# Nanobody variants against the Rho-binding antiterminator

Target, the bacterial Rho-binding antiterminator: MNATYQSYRPINCEFHDLLEDLATARRLTRVAYLDDAGTMRRGDGVITDVYARQGEEFLSMDSGETIRLDRLVEVHGQTLASFGNADGCAL

Starting nanobody, numbered sequentially rather than by an antibody scheme: QLQLVESGGGLVQAGGSLRLSCTASGSADVMGWFRQGPGKEREFVASIIIYNGLTYYVDSVKGRFTISRDNAKNTLYLQMNSLKSEDTAVYYCAAWTIDSSGGSYHWGKGTRVTVSS

Co-folded model of the target and the binder:
């Protein structure tokens, strides 16, 4: 993995809540995200965990994929852009 | 339909700088630059996630290229410094939207960059 990561940027609180709700319901979820190679990826799966580590937030998919939340573009038909600004949630 | 128009390409000497621009006719969720050198496949250069400004670069351009965006003008930039002959390519502006069928990028027509040694 040869790409340089920027510092984590917290996502909108309502979008974070959506992720938690989808994980709790174990709902089949479509995601689109920017991967470590700079490629847009799209996939279907169940979000198995939403967690924080060292000031960054992640989700895990049942595929084994781990995605930093600020790299998400679309989840379950919703874009991060549709939720407005990137103000972080209180953890 | 989303339209992307690149400009700013040209001939430049090795070690020089060049700034590419891409004006988009509408909204995008991710924008970026790809390039295709002579006899080579198109390769990723840099991208930006529009809503949060997160940027991503291929290793070969880190520290030399900077991607940025002017939200008011709906314009994407690529500042290219310390250019090398290996950077010679047609540079394509690319955009991805949630509405894209099949999850494909939309592409501009490209702008040619030639780096002479």

All structures and binding effects described here were predicted by computation, and none was measured.

## The binding loops and neighbouring strand

The first variant carried Asn52→Asp. Binder Asn52 had hydrogen-bonded through its backbone to target Arg9 and through its side chain to the backbone of target Asp70. The replacement was predicted to weaken binding, and no reliable bound arrangement emerged. Aspartate lacks the amide hydrogen-bond donor and would place a negative charge beside Asp70, either of which could explain the loss.

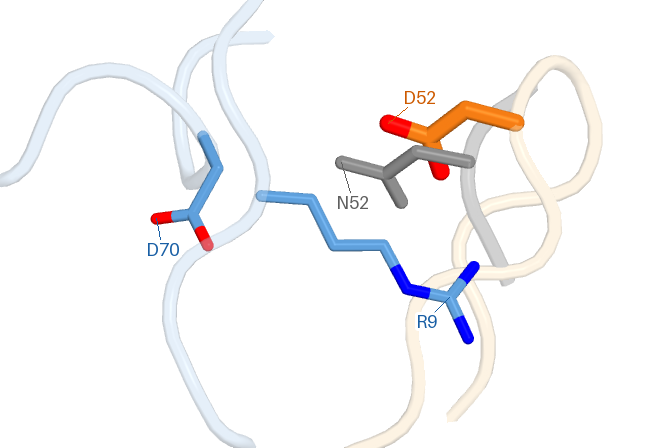
Asn52→Asp beside target Arg9 and Asp70, with the old side chain in gray, the new one in orange and target residues in blue. Throughout, dashed lines are the polar contacts of just the one model drawn; some don't hold up in repeat predictions, and the text doesn't count them.

The next variant combined Tyr56→Phe and Ile98→Gln. The tyrosine had lain against target Leu34, Asp36, Gly38 and Arg71, and the isoleucine against target Glu74 and Thr79. According to the structural model, the pair increased binding, and this design became the running best. Phe56 kept all the tyrosine's partners except Asp36, while Gln98 gave up Thr79 and hydrogen-bonded to Glu74. An amide plausibly suited that acidic neighbour, but other contacts also shifted, and this variant alone could not apportion the credit.

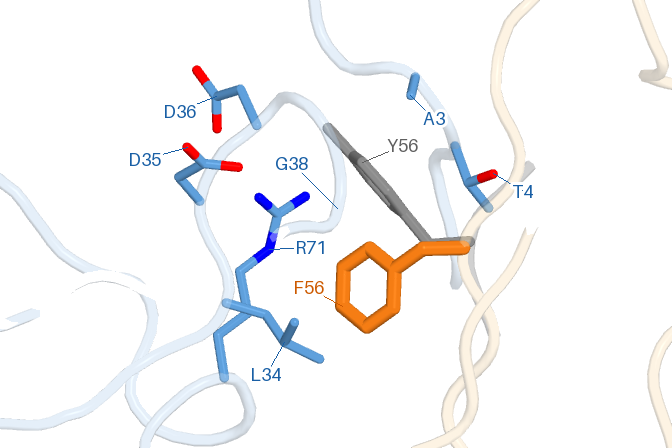
Tyr56→Phe, with target residues including Leu34, Asp36, Gly38 and Arg71.

Val30→Trp enlarged a binder residue that had touched target Leu34, Met40 and Val73. It was best regarded as neutral for predicted binding and was not kept. Tryptophan retained Leu34 and Met40 but lost Val73, so its extra bulk apparently found no new partner.

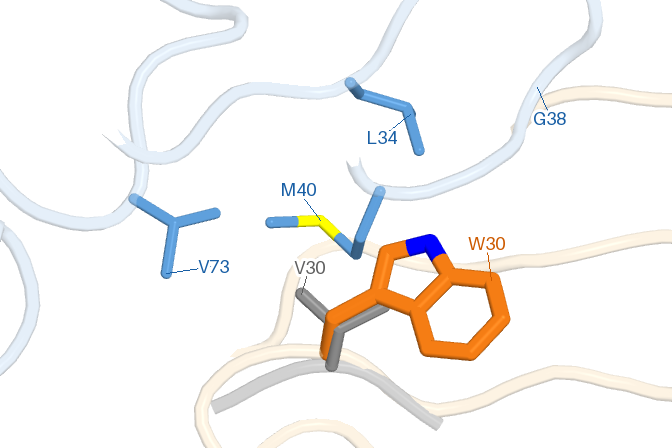
Val30→Trp among target Leu34, Gly38, Met40 and Val73.

Gly103→Asp added a side chain where the binder's backbone had hydrogen-bonded to target Arg42. With this replacement, binding was expected to remain about the same, and glycine stayed. Aspartate made no lasting contact, despite the prospect of a salt bridge. Binder Trp96 exchanged Arg42 for target Ala32 and Val73, which may have offset the lost bond.

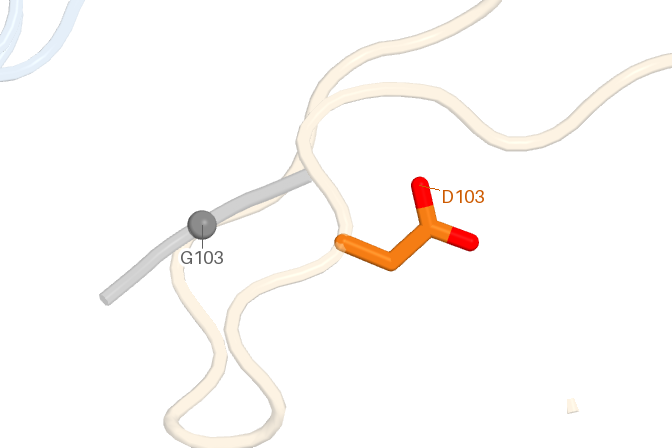
Gly103→Asp, with the old binder laid onto the new pose and no target residue near enough to draw.

Asn52→Lys put a long, positive side chain in place of the asparagine bonded to target Arg9 and Asp70. The prediction was much weaker binding, and the nanobody could not be placed on the target with confidence. Since neither charge had helped, the site probably depended on the fit of a short, neutral amide against the target backbone.

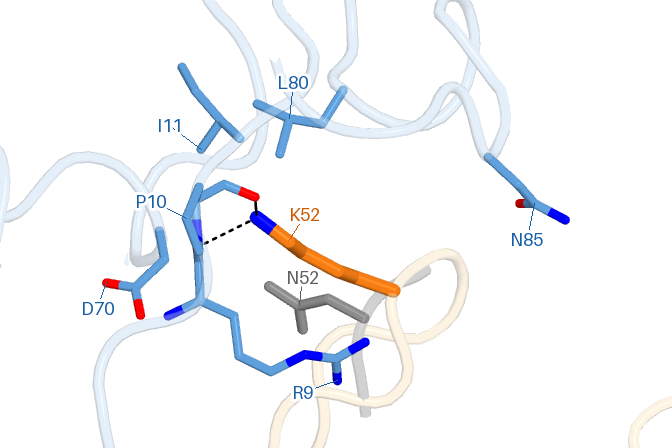
Asn52→Lys, with target residues including Arg9, Ile11 and Asp70.

## The hydrophobic surface and its polar rim

Asp29→Leu removed a charge from a binder residue resting against target Val73. In the structural model, binding increased greatly, and the replacement joined the running best. Leucine kept Val73 and also reached target Thr79. A carboxylate is costly to strip of water, so a hydrocarbon side chain was probably a much better match for this nonpolar patch.

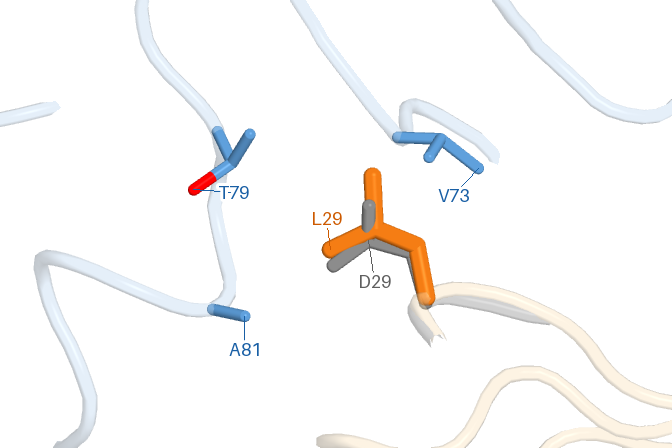
Asp29→Leu near target Val73, Thr79 and Ala81.

Gln98→Met altered a binder residue that, in the running best, touched target Glu74 and Thr79 and hydrogen-bonded to Glu74 and the backbone of target Gly77. It amounted to a downgrade in predicted binding. Methionine kept only the packing against Glu74. Its size resembles that of glutamine, which pointed to the missing amide as the cause.

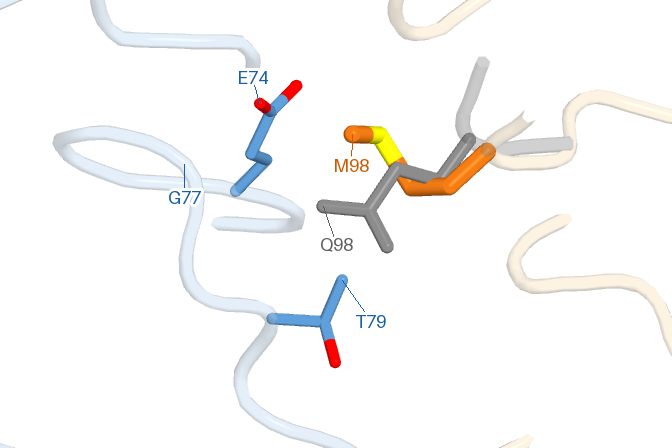
Gln98→Met beside target Glu74, Gly77 and Thr79.

Leu54→Trp introduced a large ring where the binder had met target Gln6 and Asp70. With tryptophan in place, binding was expected to weaken sharply. The ring touched target Arg9 and Asp70, while binder Asn52 lost its bond to Arg9 and binder Ile49 lost contact with target Arg71. The bulk seemed to disturb its neighbours, at a cost that new contacts elsewhere did not repay.

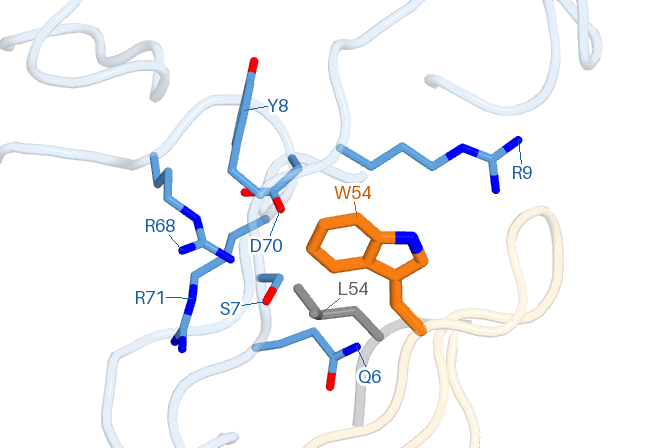
Leu54→Trp, with target residues including Gln6, Arg9, Asp70 and Arg71.

Tyr51→Asn shortened a binder side chain that had covered target Leu80 and Ala81. Binding was predicted to be far weaker. Asparagine reached only Ala81, suggesting that the aromatic ring had supplied hydrophobic contact with Leu80 that a small polar group could not.

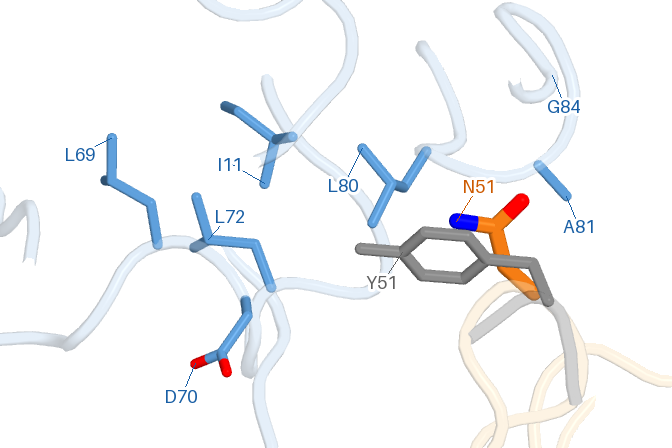
Tyr51→Asn, with target residues including Ile11, Leu80 and Ala81.

Trp96→Leu replaced the binder ring lying against target Met40 and Arg42. The structural model indicated a large decrease in binding. Leucine held only Met40, and binder Gln98 lost both its hydrogen bond and its packing with target Glu74. The broad indole therefore may have supported the neighbouring loop as well as covering the target.

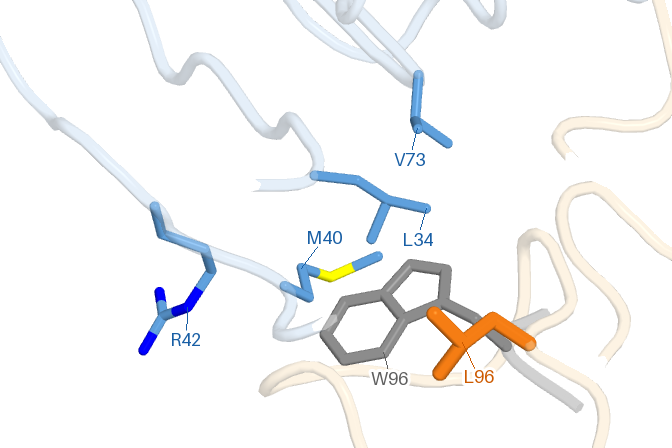
Trp96→Leu among target Leu34, Met40, Arg42 and Val73.

## The target strands around Gly38 and Glu74

Val30→Tyr changed a binder residue that by then touched target Leu34 and Val73. It represented an upgrade in predicted binding and was carried into the running best. Tyrosine gave up Val73, contacted target Leu34, Thr39 and Met40, and hydrogen-bonded to the backbone of target Gly38. Binder Phe34 and Phe44 also gained contact with Thr39. Because tryptophan had been neutral here in an earlier background, the benefit likely came from tyrosine's shape and hydroxyl more than from size alone.

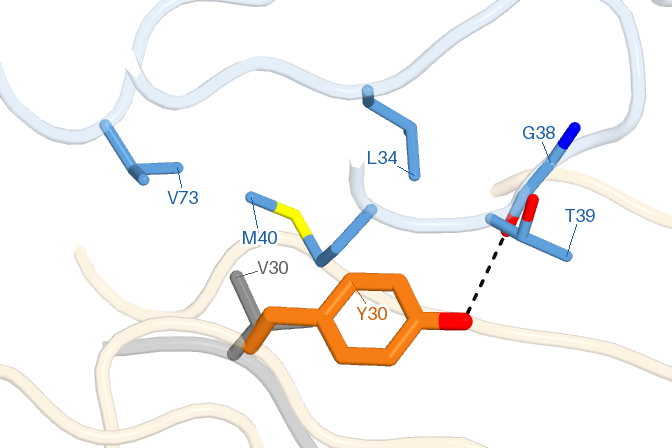
Val30→Tyr among target Leu34, Gly38, Thr39, Met40 and Val73.

Gln98→Leu removed the binder amide that bonded to target Glu74 and Gly77 and lay beside Thr79. Once this replacement was applied, binding was expected to weaken. Leucine still touched Glu74 and Thr79 but formed neither hydrogen bond, so packing alone appeared insufficient at this site.

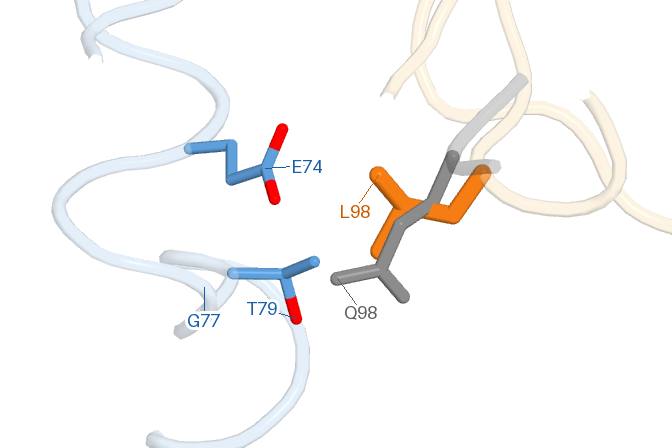
Gln98→Leu beside target Glu74, Gly77 and Thr79.

Another variant paired Ser47→Ala with Ser100→Arg. Binder Ser47 had hydrogen-bonded to the backbone of target Gly38, whereas binder Ser100 had only grazed target Arg30. Together the replacements were predicted to weaken binding greatly. Neither new residue held a steady contact, and binder Phe44 lost target Thr39. Removal of the Ser47 hydroxyl was a plausible cause, although the two effects could not be separated.

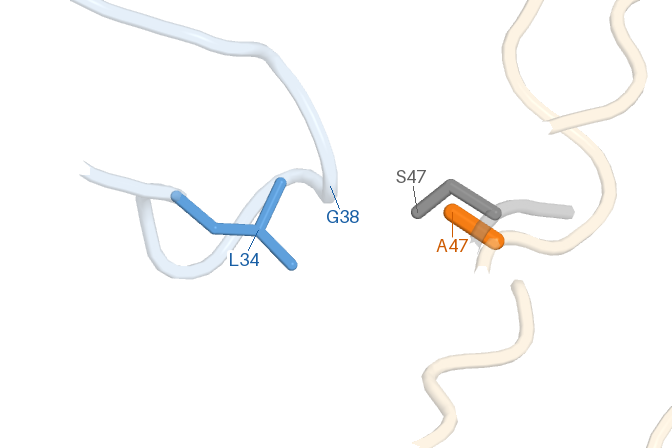
Ser47→Ala near target Leu34 and Gly38.

## The target backbone at Asp70 and Gly38

Asn52→Val placed a branched, nonpolar residue at the binder position bonded to target Arg9 and Asp70. According to the structural model, binding fell steeply. The backbone bond to Arg9 survived, but the bond to Asp70 disappeared, implicating the side-chain amide as the important feature.

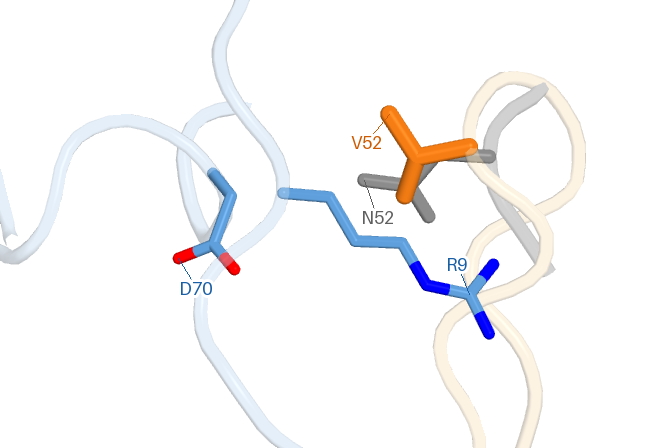
Asn52→Val beside target Arg9 and Asp70.

Asn52→Gln kept the amide of that same residue, the partner of target Arg9 and Asp70, but extended it by one methylene group. This counted as a major downgrade in predicted binding. Glutamine rested against Asp70 and made neither hydrogen bond. The site seemed to require asparagine's reach as well as its chemistry.

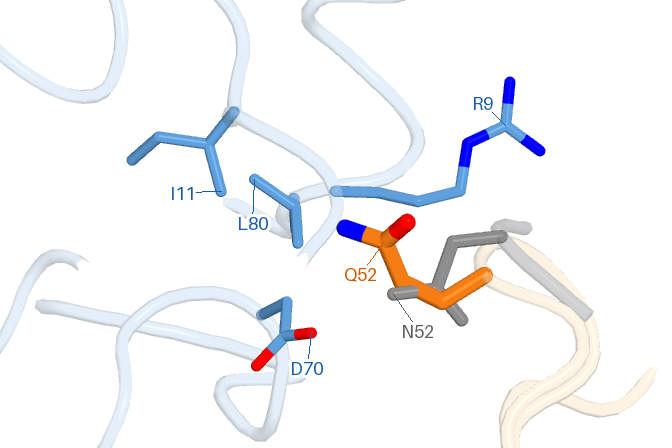
Asn52→Gln among target Arg9, Ile11, Asp70 and Leu80.

Ser47→Val changed only the binder serine bonded to the backbone of target Gly38. With valine there, binding was expected to be far weaker. No dependable complex was obtained, so new contacts could not be assigned. Valine and alanine both lack a hydroxyl, which was consistent with a need for that hydrogen bond, and valine's branching may also have crowded the site.

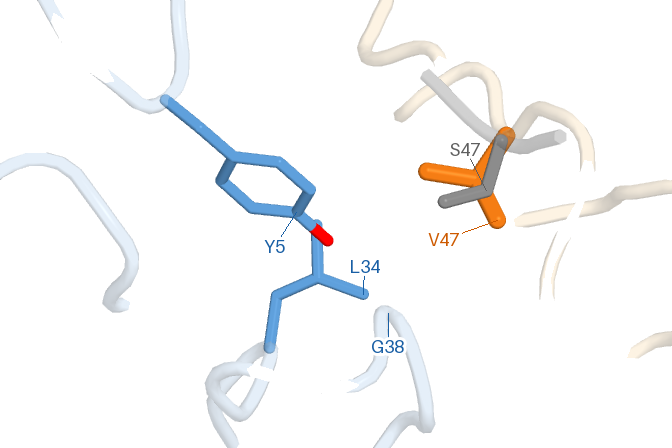
Ser47→Val near target Tyr5, Leu34 and Gly38.

## The third binding loop

Tyr105→Leu replaced a binder residue that lay against target Met40 and hydrogen-bonded to its backbone. Predicted binding was essentially unchanged, and the running best kept tyrosine. Leucine preserved the packing without the bond, while binder Trp96, Ser101 and Gly103 lost contacts with target Arg42. These interactions appeared to contribute little, a reminder that hydrogen bonds differ in value.

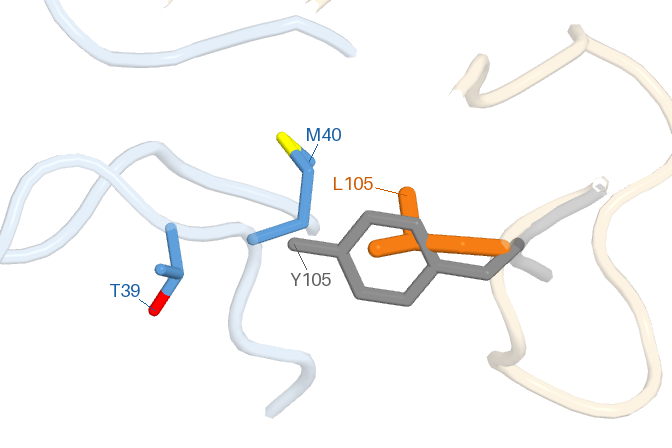
Tyr105→Leu beside target Thr39 and Met40.

Gln98→Tyr offered a hydroxyl-bearing ring in place of the binder amide bonded to target Glu74 and Gly77. The structural model showed decreased binding. Tyrosine touched target Glu74 and Thr79 but reproduced neither bond, presumably because its rigid ring held the hydroxyl in an unsuitable position.

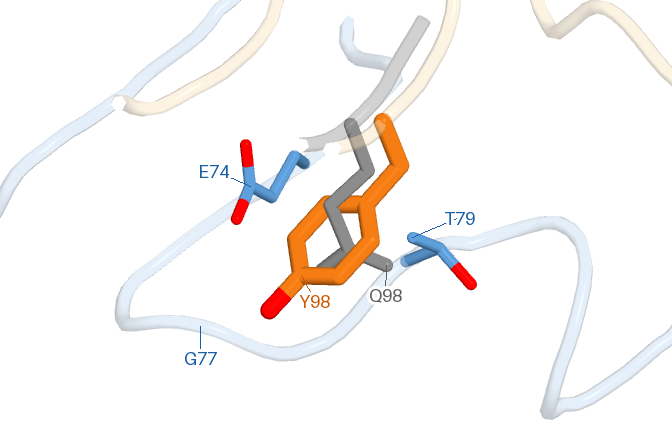
Gln98→Tyr beside target Glu74, Gly77 and Thr79.

Gln98→Ile restored the starting residue where glutamine had engaged target Glu74, Gly77 and Thr79. The reversion was a step down in predicted binding. Isoleucine touched only Glu74 and made no hydrogen bond. This single replacement supported a contribution from Gln98 to the earlier paired gain, although the separate effect of Tyr56→Phe remained unknown.

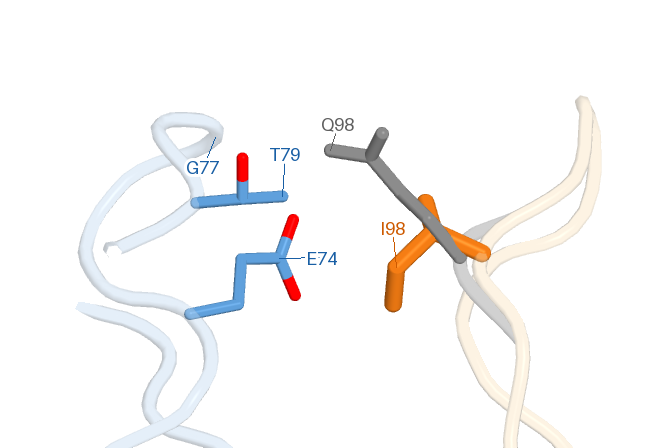
Gln98→Ile beside target Glu74, Gly77 and Thr79.

## The whole interface

The best design overall carried Asp29→Leu, Val30→Tyr, Tyr56→Phe and Ile98→Gln. It was predicted to bind far better than the starting nanobody, and its interface was modelled with confidence.

Final sequence: QLQLVESGGGLVQAGGSLRLSCTASGSALYMGWFRQGPGKEREFVASIIIYNGLTFYVDSVKGRFTISRDNAKNTLYLQMNSLKSEDTAVYYCAAWTQDSSGGSYHWGKGTRVTVSS

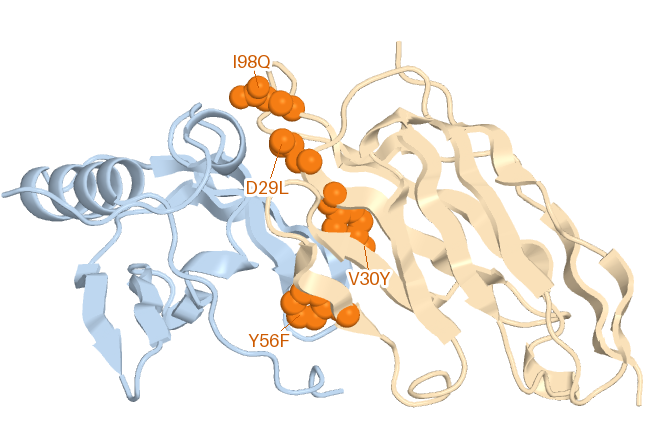
The final complex, with the target in pale blue, the binder in pale orange and the side chains that differ from the start as orange spheres.

The predictions favored a binder that covered the target's nonpolar patches with suitably sized side chains. These were leucine at binder position 29 against target Val73 and Thr79, tyrosine at 51 over Leu80 and Ala81, and tryptophan at 96 against Met40. Tyrosine at binder position 30 combined packing along target Leu34, Thr39 and Met40 with a hydrogen bond to Gly38.

They also favored neutral polar side chains with the reach to bond to the target's backbone: binder Ser47 to target Gly38, Asn52 to Asp70, and Gln98 to Gly77 as well as to the Glu74 side chain. Every alternative tried at these positions came with weaker predicted binding, whereas binder positions 103 and 105 tolerated the replacements tested. The features to avoid, on this computed evidence, were a negative charge at binder position 29, a bulky ring at 54, smaller side chains at 51 or 96, and any loss or displacement of the hydrogen-bonding groups at 47, 52 and 98.